Side-chain edits in a nanobody designed against a Burkholderia cepacia complex DUF1902 protein

Target, a DUF1902 domain-containing protein: MGHDRASLVKVTIKREDGMLFAKSADLEGLFVCAATNEQLSKRLMQAIAKLASFTSGVEVRVDPVLEGGATASDRPIDKFIVHYAAA

Starting nanobody (VHH): QVQLVESGGGLVQPGGSLRLSCAASGFTISTYLMAWFRQAPGKEREGVSWLSPIDGRTTYVDSVKDRFTISRHNANNTVYLQMNMLKPEDTAIYYCAAGIIVGPITNAGFYDYWGQGTQVTVSS

Predicted complex (target, then binder):
Amino acid sequence: MGHDRASLVKVTIKREDGMLFAKSADLEGLFVCAATNEQLSKRLMQAIAKLASFTSGVEVRVDPVLEGGATASDRPIDKFIVHYAAA
Amino acid sequence: QVQLVESGGGLVQPGGSLRLSCAASGFTISTYLMAWFRQAPGKEREGVSWLSPIDGRTTYVDSVKDRFTISRHNANNTVYLQMNMLKPEDTAIYYCAAGIIVGPITNAGFYDYWGQGTQVTVSS
């Protein structure tokens, strides 16, 4: 009997010339850009879910890790928990 | 309403040129990976050209390299594909696509928005 499993995805975020860019060593192929912190966090959850599901072959659920009570508008979310469904 | 609309396709002789346009509405293309795909009769849809939102880097499948040029014009929210030295093998429906993921650019399943396509026919 298998358990659902989870993993942490950490993203590196850079801001240059009014644009935000994110990638991750934890998830190959993850590269996303956005104009605002909120847009970036939303796109990251969508992109992480799509890539993790494609790679694992199962459906996933992605949750942000909120530190210090911060919201996406205050600073970009850079950690996500990926929950994998049992195959 | 999000929409991508391709135009500029048609019938052209081998060696000829066409310029395809992809007008986007309901979103701003500047932060998306923009791409052209094509589908020839009886074949799978294949990637042709890509324009990165990050640095404007362009990428091409080998069969069109040095003949096709992707570009964009942010003020009119439009992407272009200039096609030169056209060959009968280039005959296909050409589709414009936009995606938030920049990494696995050849996988059509990762694109968020698609146009309806424009027919390009290269025939003597």
């Amino acid at each position: 009997m298998g358990h659902d499993r989870a993993s942490l995805v950490k993203v590196t975020i850079k801001r240059e010339d009014g644009m935000l860019f994110a990638k991750s060593a934890d998830l190959e192929g993850l590269f996303v850009c956005a104009a605002t912190n909120e847009q970036l966090s939303k796109r990251l959850m969508q992109a992480i879910a799509k890539l993790a599901s494609f790679t694992s072959g199962v459906e996933v659920r992605v949750d942000p890790v909120l530190e210090g009570g911060a919201t996406a508008s205050d600073r970009p979310i850079d950690k996500f928990i990926v929950h994998y469904a049992a195959a | 309403q999000v929409q991508l609309v391709e135009s500029g396709g048609g019938l052209v002789q081998p060696g000829g040129s066409l310029r395809l346009s992809c007008a986007a509405s309901g979103f701003t293309i500047s932060t998306y990976l923009m791409a052209w795909f094509r589908q020839a009769p009886g074949k799978e849809r294949e990637g042709v050209s890509w324009l990165s939102p990050i640095d404007g880097r362009t990428t091409y499948v080998d069969s069109v390299k040095d003949r096709f040029t992707i570009s964009r014009h942010n003020a009119n929210n439009t992407v272009y594909l200039q096609m030169n030295m056209l060959k009968p093998e280039d005959t296909a429906i050409y589709y414009c696509a936009a995606g938030i993921i920049v990494g696995p650019i050849t996988n059509a399943g990762f694109y968020d928005y698609w146009g309806q396509g424009t027919q390009v026919t290269v025939s003597s």

The site combined a helical face of the target (R43, Q46, A47, K50, L51, F54) with neighbouring strand and loop residues (M19, F21 and G29 through A34). Residues are numbered sequentially along each chain, not by an antibody scheme. All structures and binding effects described here were computed, and none was measured.

In the starting binder, T31 of CDR1 touched target M19, C33 and A34 and hydrogen-bonded to target R43, which binder Y32 also contacted. In CDR2, P53 met target C33, and I54 met target F21 and F31. CDR3 reached the helical face through I100, I101, P104, F110 and D112, while its V102 paired with the backbone of target F31. Each mutant was compared with its parent, the leading design at that point.

1. From what the model said, F110S likely diminished binding by a wide margin. Binder F110 had rested against target K50, L51 and F54, and with serine there the nanobody could no longer be placed reliably. A small polar side chain probably left this largely nonpolar stretch of helix uncovered. The edit was dropped.

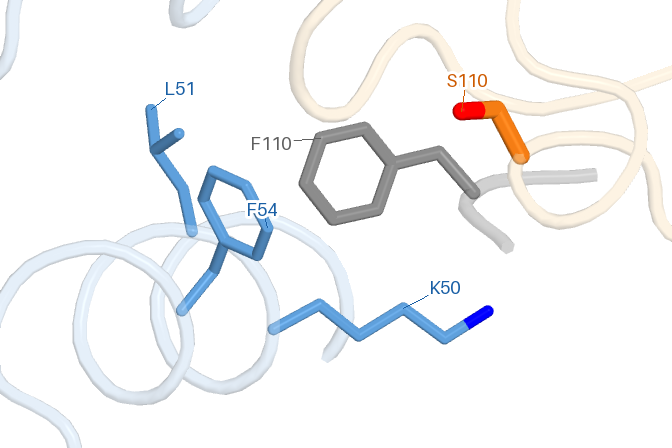
F110S beside target K50, L51 and F54, with the old side chain in gray, the new one in orange and target residues in blue. Throughout, dashed lines are the polar contacts of just the one model drawn; the discussion ignores those that don't recur across predictions.

2. With Y32Q present, the binder's hold on the target was predicted to loosen sharply. The CDR1 tyrosine had lain against target R43, whereas the glutamine mutant had no dependable bound arrangement. An aromatic ring offers arginine a broad, electron-rich face, which glutamine presumably could not replace. Y32 was retained.

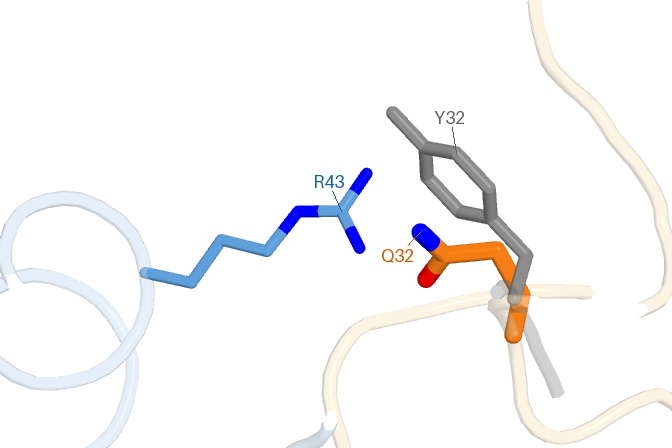
Y32Q shown with target R43.

3. Carrying P53T/I101M, the binder formed a predicted interaction that roughly matched the parent's. Binder T53 gave up the proline's contact with target C33. At binder position 101, methionine kept target A47 and L51 but exchanged K50 for L30. Binder I54 also lost target F31, and binder P104 lost target G29. The edits may have been individually neutral or may have offset each other, and neither was kept.

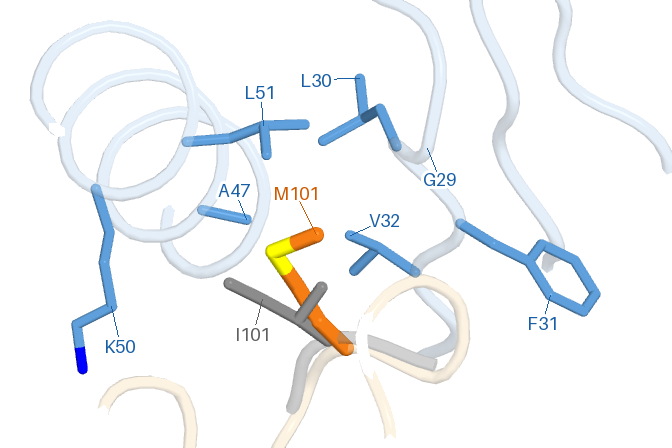
The I101M edit among target L30, A47, K50, L51 and their neighbours.

4. The sequence containing I101F was expected to bind about as tightly as the parent. Like isoleucine, the ring touched target A47 and K50, but it reached V32 in place of L51, and binder P104 slipped off target G29. This part of the target seemed to accept a larger hydrophobic group without rewarding it, so the parent was unchanged.

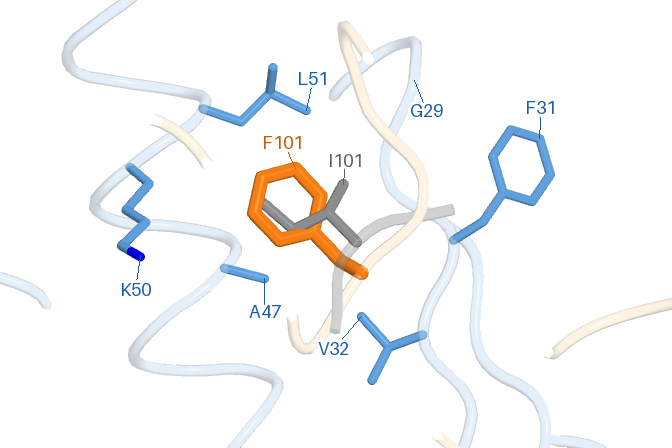
I101F with nearby target residues, including V32, A47, K50 and L51.

5. In the case of I54E, computed binding got worse. The glutamate still lay against target F21 and F31, as the isoleucine had, while binder I101 lost target L51 and binder P104 lost target G29. Holding a carboxylate against phenylalanine rings probably cost hydration without supplying a charged partner. The edit was discarded.

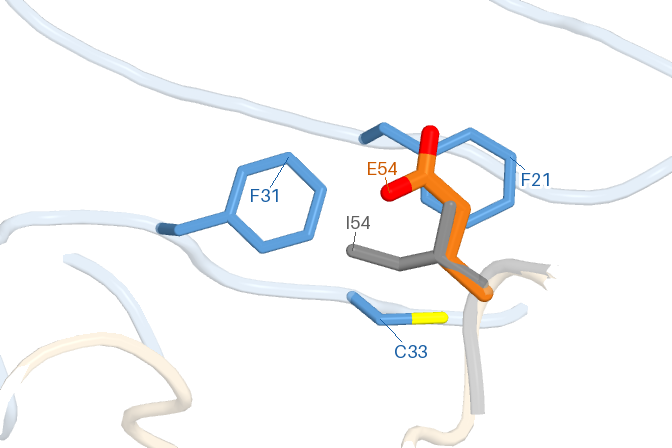
I54E next to target F21, F31 and C33.

6. When Y32P was introduced into the parent, predicted binding declined steeply. The tyrosine that had met target R43 was gone, and the model found no trustworthy placement for the mutant. Proline removed the aromatic face, as glutamine had, and may also have distorted the CDR1 backbone next to binder T31. The tyrosine stayed.

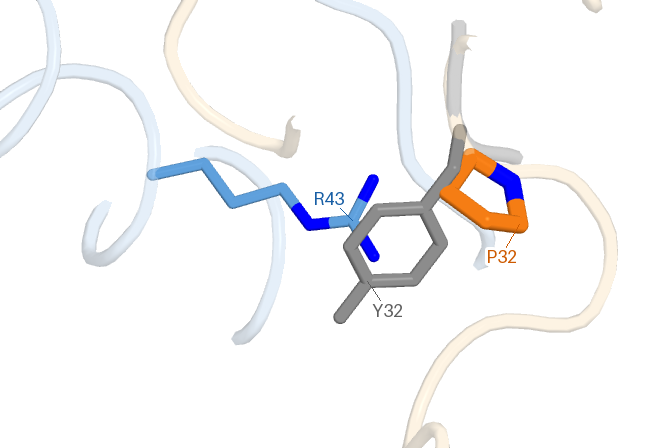
Y32P near target R43, with the mutant superimposed on the parent's pose.

7. According to the model, F110L likely enhanced binding. Leucine touched the same target residues as phenylalanine: K50, L51 and F54. Nearby, binder N107 gained contact with target F54, and the backbone of binder Y111 formed a hydrogen bond to target K50. Binder T31 lost target A34, and binder I101 lost target L51. Unlike serine, leucine preserved the nonpolar cover, and its smaller size may have let CDR3 settle more closely on the helix. This mutant became the parent.

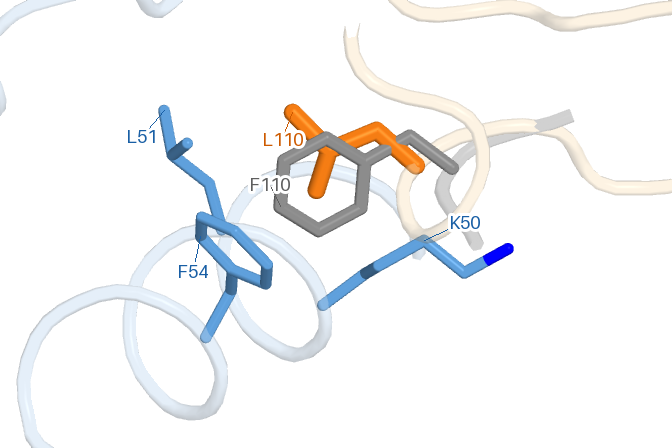
F110L against target K50, L51 and F54.

8. With I101F/G103V in place, the binder's hold was predicted to stay about the same. Binder F101 added target L51 to the existing A47 contact, and V103 leaned on target F31, which glycine had only grazed. Binder I100 gained target Q46, and binder V102 gained target V32 and C33. However, binder L110 lost target L51, and the hydrogen bond from binder Y111 to target K50 disappeared. Gains and losses apparently cancelled, and neither edit was adopted.

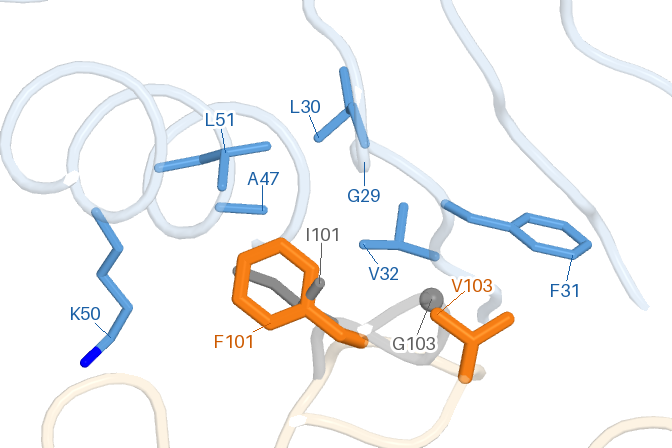
I101F/G103V with target F31, A47, L51 and surrounding residues.

9. Carrying I54V/I101L, the binder formed a stronger modelled interaction than the parent did. Binder V54 maintained the contacts with target F21 and F31. Binder L101 kept target A47 and added L30, and binder T31 recovered target A34. Leucine branches farther from the backbone than isoleucine, which may have helped it bridge the target's helix and loop. Neither edit was tested alone, so the gain belonged to the pair, and both were carried forward.

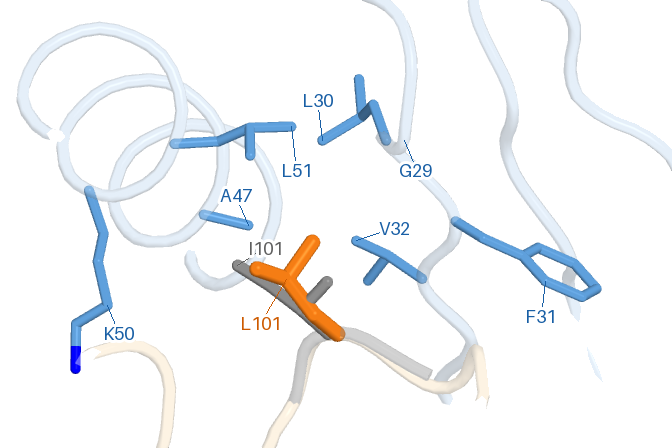
The I101L edit near target L30, A47 and adjacent residues.

10. The sequence containing Y32K was predicted to bind far more loosely. Where tyrosine had contacted target R43, lysine gave no credible bound structure. Repulsion between like charges may have contributed, but uncharged glutamine and proline had also fared badly, so loss of the tyrosine was the simpler shared explanation. The edit was not kept.

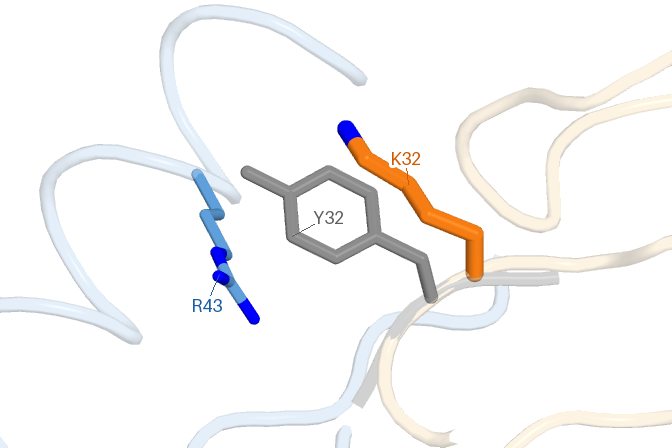
Y32K and target R43.

11. As for G109Y, computed binding stayed roughly where it was. The glycine had only brushed target K50, whereas the tyrosine lay against target K50 and F54 and hydrogen-bonded to K50 through its backbone. The added contacts did not explain the flat result, and the parent kept G109.

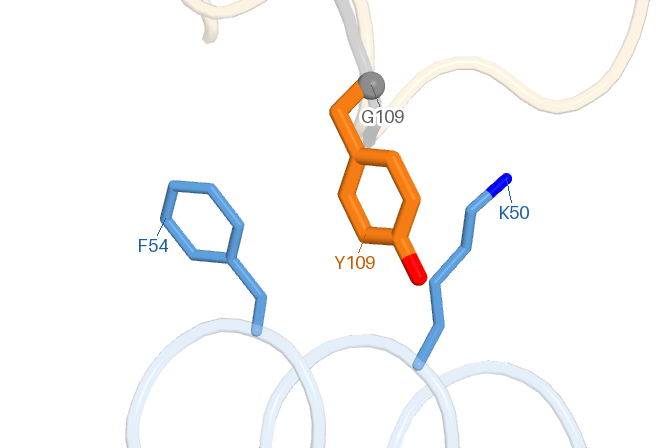
G109Y alongside target K50 and F54.

12. When L101Y/G109L was introduced, predicted binding fell substantially. Binder Y101 touched target F31 instead of L30 and A47, and L109 found no lasting partner. Binder G103 gained a backbone hydrogen bond with target G29, but binder I100 lost target A47 and binder Y111 lost its bond to target K50, suggesting that CDR3 had shifted away from the helix. Phenylalanine had been tolerated at 101, so the tyrosine hydroxyl was a possible cause, although an effect of L109 could not be excluded. Both edits were dropped.

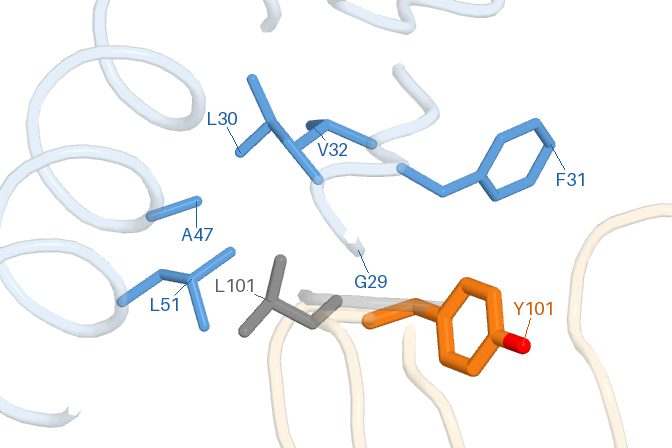
The L101Y edit with target L30, F31, A47 and their neighbours.

13. The model indicated that V102L likely enhanced binding. Leucine preserved both the backbone hydrogen bond and the side-chain contact with target F31, and extended to target V32 and C33. Binder L101 gained target L51, while binder T31 lost target A34. The longer nonpolar side chain probably covered more of the strand without disturbing the backbone pairing. This mutant replaced the parent.

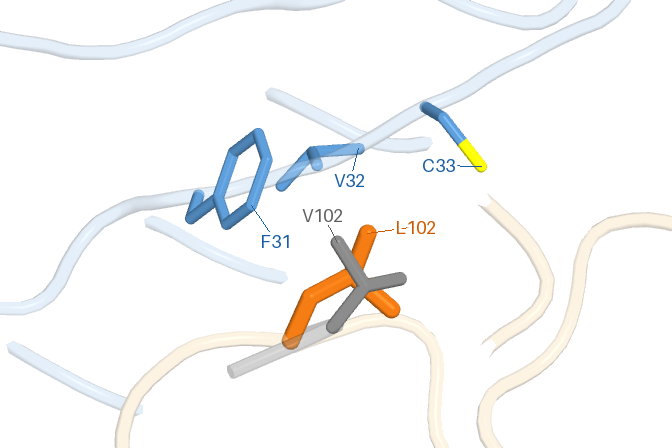
V102L along target F31, V32 and C33.

14. With L101V present, the binder's hold was expected to loosen. Leucine had spanned target L30, A47 and L51, but valine reached only A47. Binder P104 regained target G29, evidently without making up the difference. Valine was probably too short for a space that had accommodated isoleucine, methionine and phenylalanine. L101 was retained.

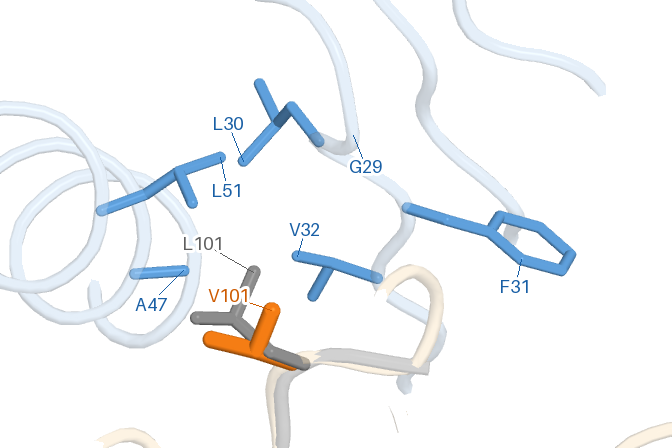
L101V among target residues including L30, A47 and L51.

15. Carrying L102D/P104K, the binder formed a much weaker predicted interaction than the parent. Binder D102 kept the backbone bond and contact with target F31 but lost V32 and C33. K104 had no stable partner, where proline had skimmed target G29. Binder V54 moved from target F31 to C33, and binder L101 lost target L51. A charge on the nonpolar strand surface and the loss of proline's rigidity were both plausible causes. Neither edit was kept.

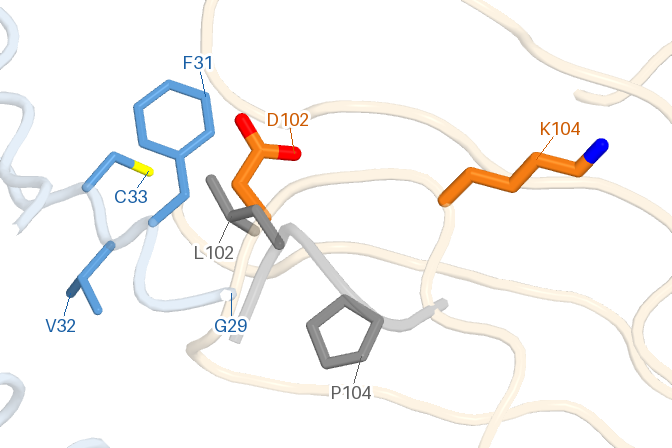
L102D/P104K with target G29, F31, V32 and C33.

16. The sequence containing G103D/Y111L was predicted to bind far less tightly. Binder G103 had sat at the edge of target G29 and F31, and the backbone of binder Y111 had bonded to target K50. The mutant could not be positioned with any certainty. Valine had been tolerated at 103 in another pair, so aspartate's charge was more suspect than its size, but the Y111 ring may equally have supported the shape of CDR3. The parent was unchanged.

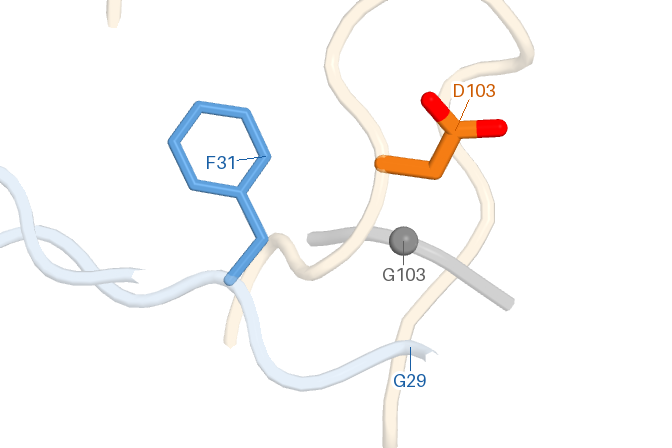
The G103D edit near target G29 and F31, with the mutant overlaid on the parent's pose.

17. For G109A, modelled binding stayed about level. Alanine touched target F54, whereas glycine had made only glancing contact with target K50. Together with the tyrosine result, this suggested a peripheral position where extra contact added little. The edit was not adopted.

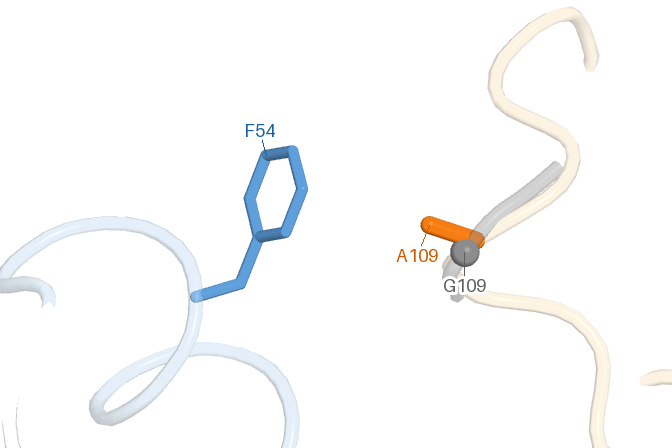
G109A next to target F54.

18. When I100L was introduced into the parent, predicted binding declined. Leucine kept the contact with target R43 but exchanged A47 for Q46. Binder V54 lost target F31, and the salt bridge between binder D112 and target K50 broke. The side chains are isomers, so the difference probably lay in shape, with isoleucine's branch near the backbone seating CDR3 better on the helix. I100 was retained.

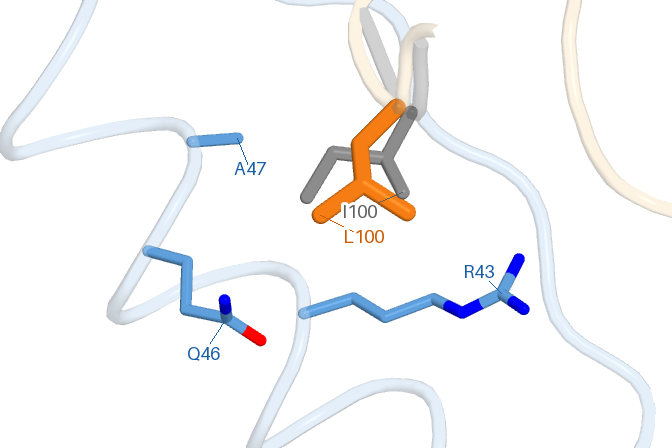
I100L beside target R43, Q46 and A47.

The best design overall was mutant 13, which carried I54V/I101L/V102L/F110L relative to the start. It was predicted to bind far better than the starting nanobody, and its interface was modelled with confidence.

Final sequence: QVQLVESGGGLVQPGGSLRLSCAASGFTISTYLMAWFRQAPGKEREGVSWLSPVDGRTTYVDSVKDRFTISRHNANNTVYLQMNMLKPEDTAIYYCAAGILLGPITNAGLYDYWGQGTQVTVSS

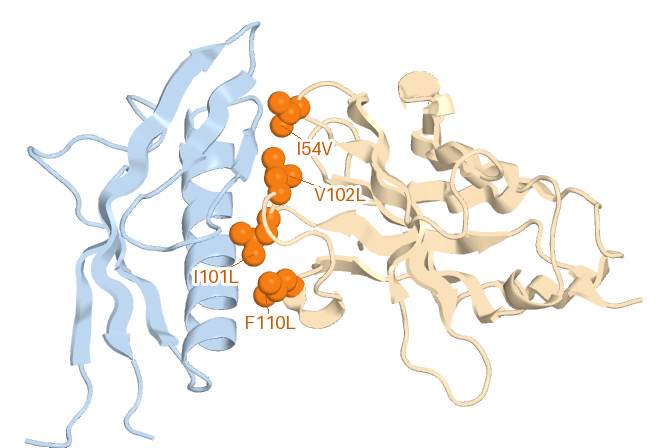
The whole final complex, with the target in pale blue, the binder in pale orange and side chains that differ from the start as orange spheres.

For this target, the predictions favored a CDR3 that covered both helix and strand with medium-sized aliphatic side chains. They preferred isoleucine at binder position 100 against target R43 and A47, and leucine at 102 along target F31, V32 and C33, with its backbone paired to F31. Leucine also suited binder position 110, over target K50, L51 and F54. Binder position 101 needed a nonpolar side chain longer than valine, and the leucine adopted together with V54 spanned target L30, A47 and L51.

Around that core, the favored design kept binder Y32 against target R43, with binder T31 hydrogen-bonded to the same arginine. It placed a small hydrophobic residue at binder position 54 against target F21 and F31, and engaged target K50 through the backbone of binder Y111 and the charge of binder D112. Enlarging binder G109 brought no predicted benefit. The predictions argued against replacing Y32, putting serine at 110 or glutamate at 54, shortening 101, or changing the branching at 100. With less certainty, because the edits came in pairs, they also disfavored tyrosine at 101 and charged residues at binder positions 102 to 104.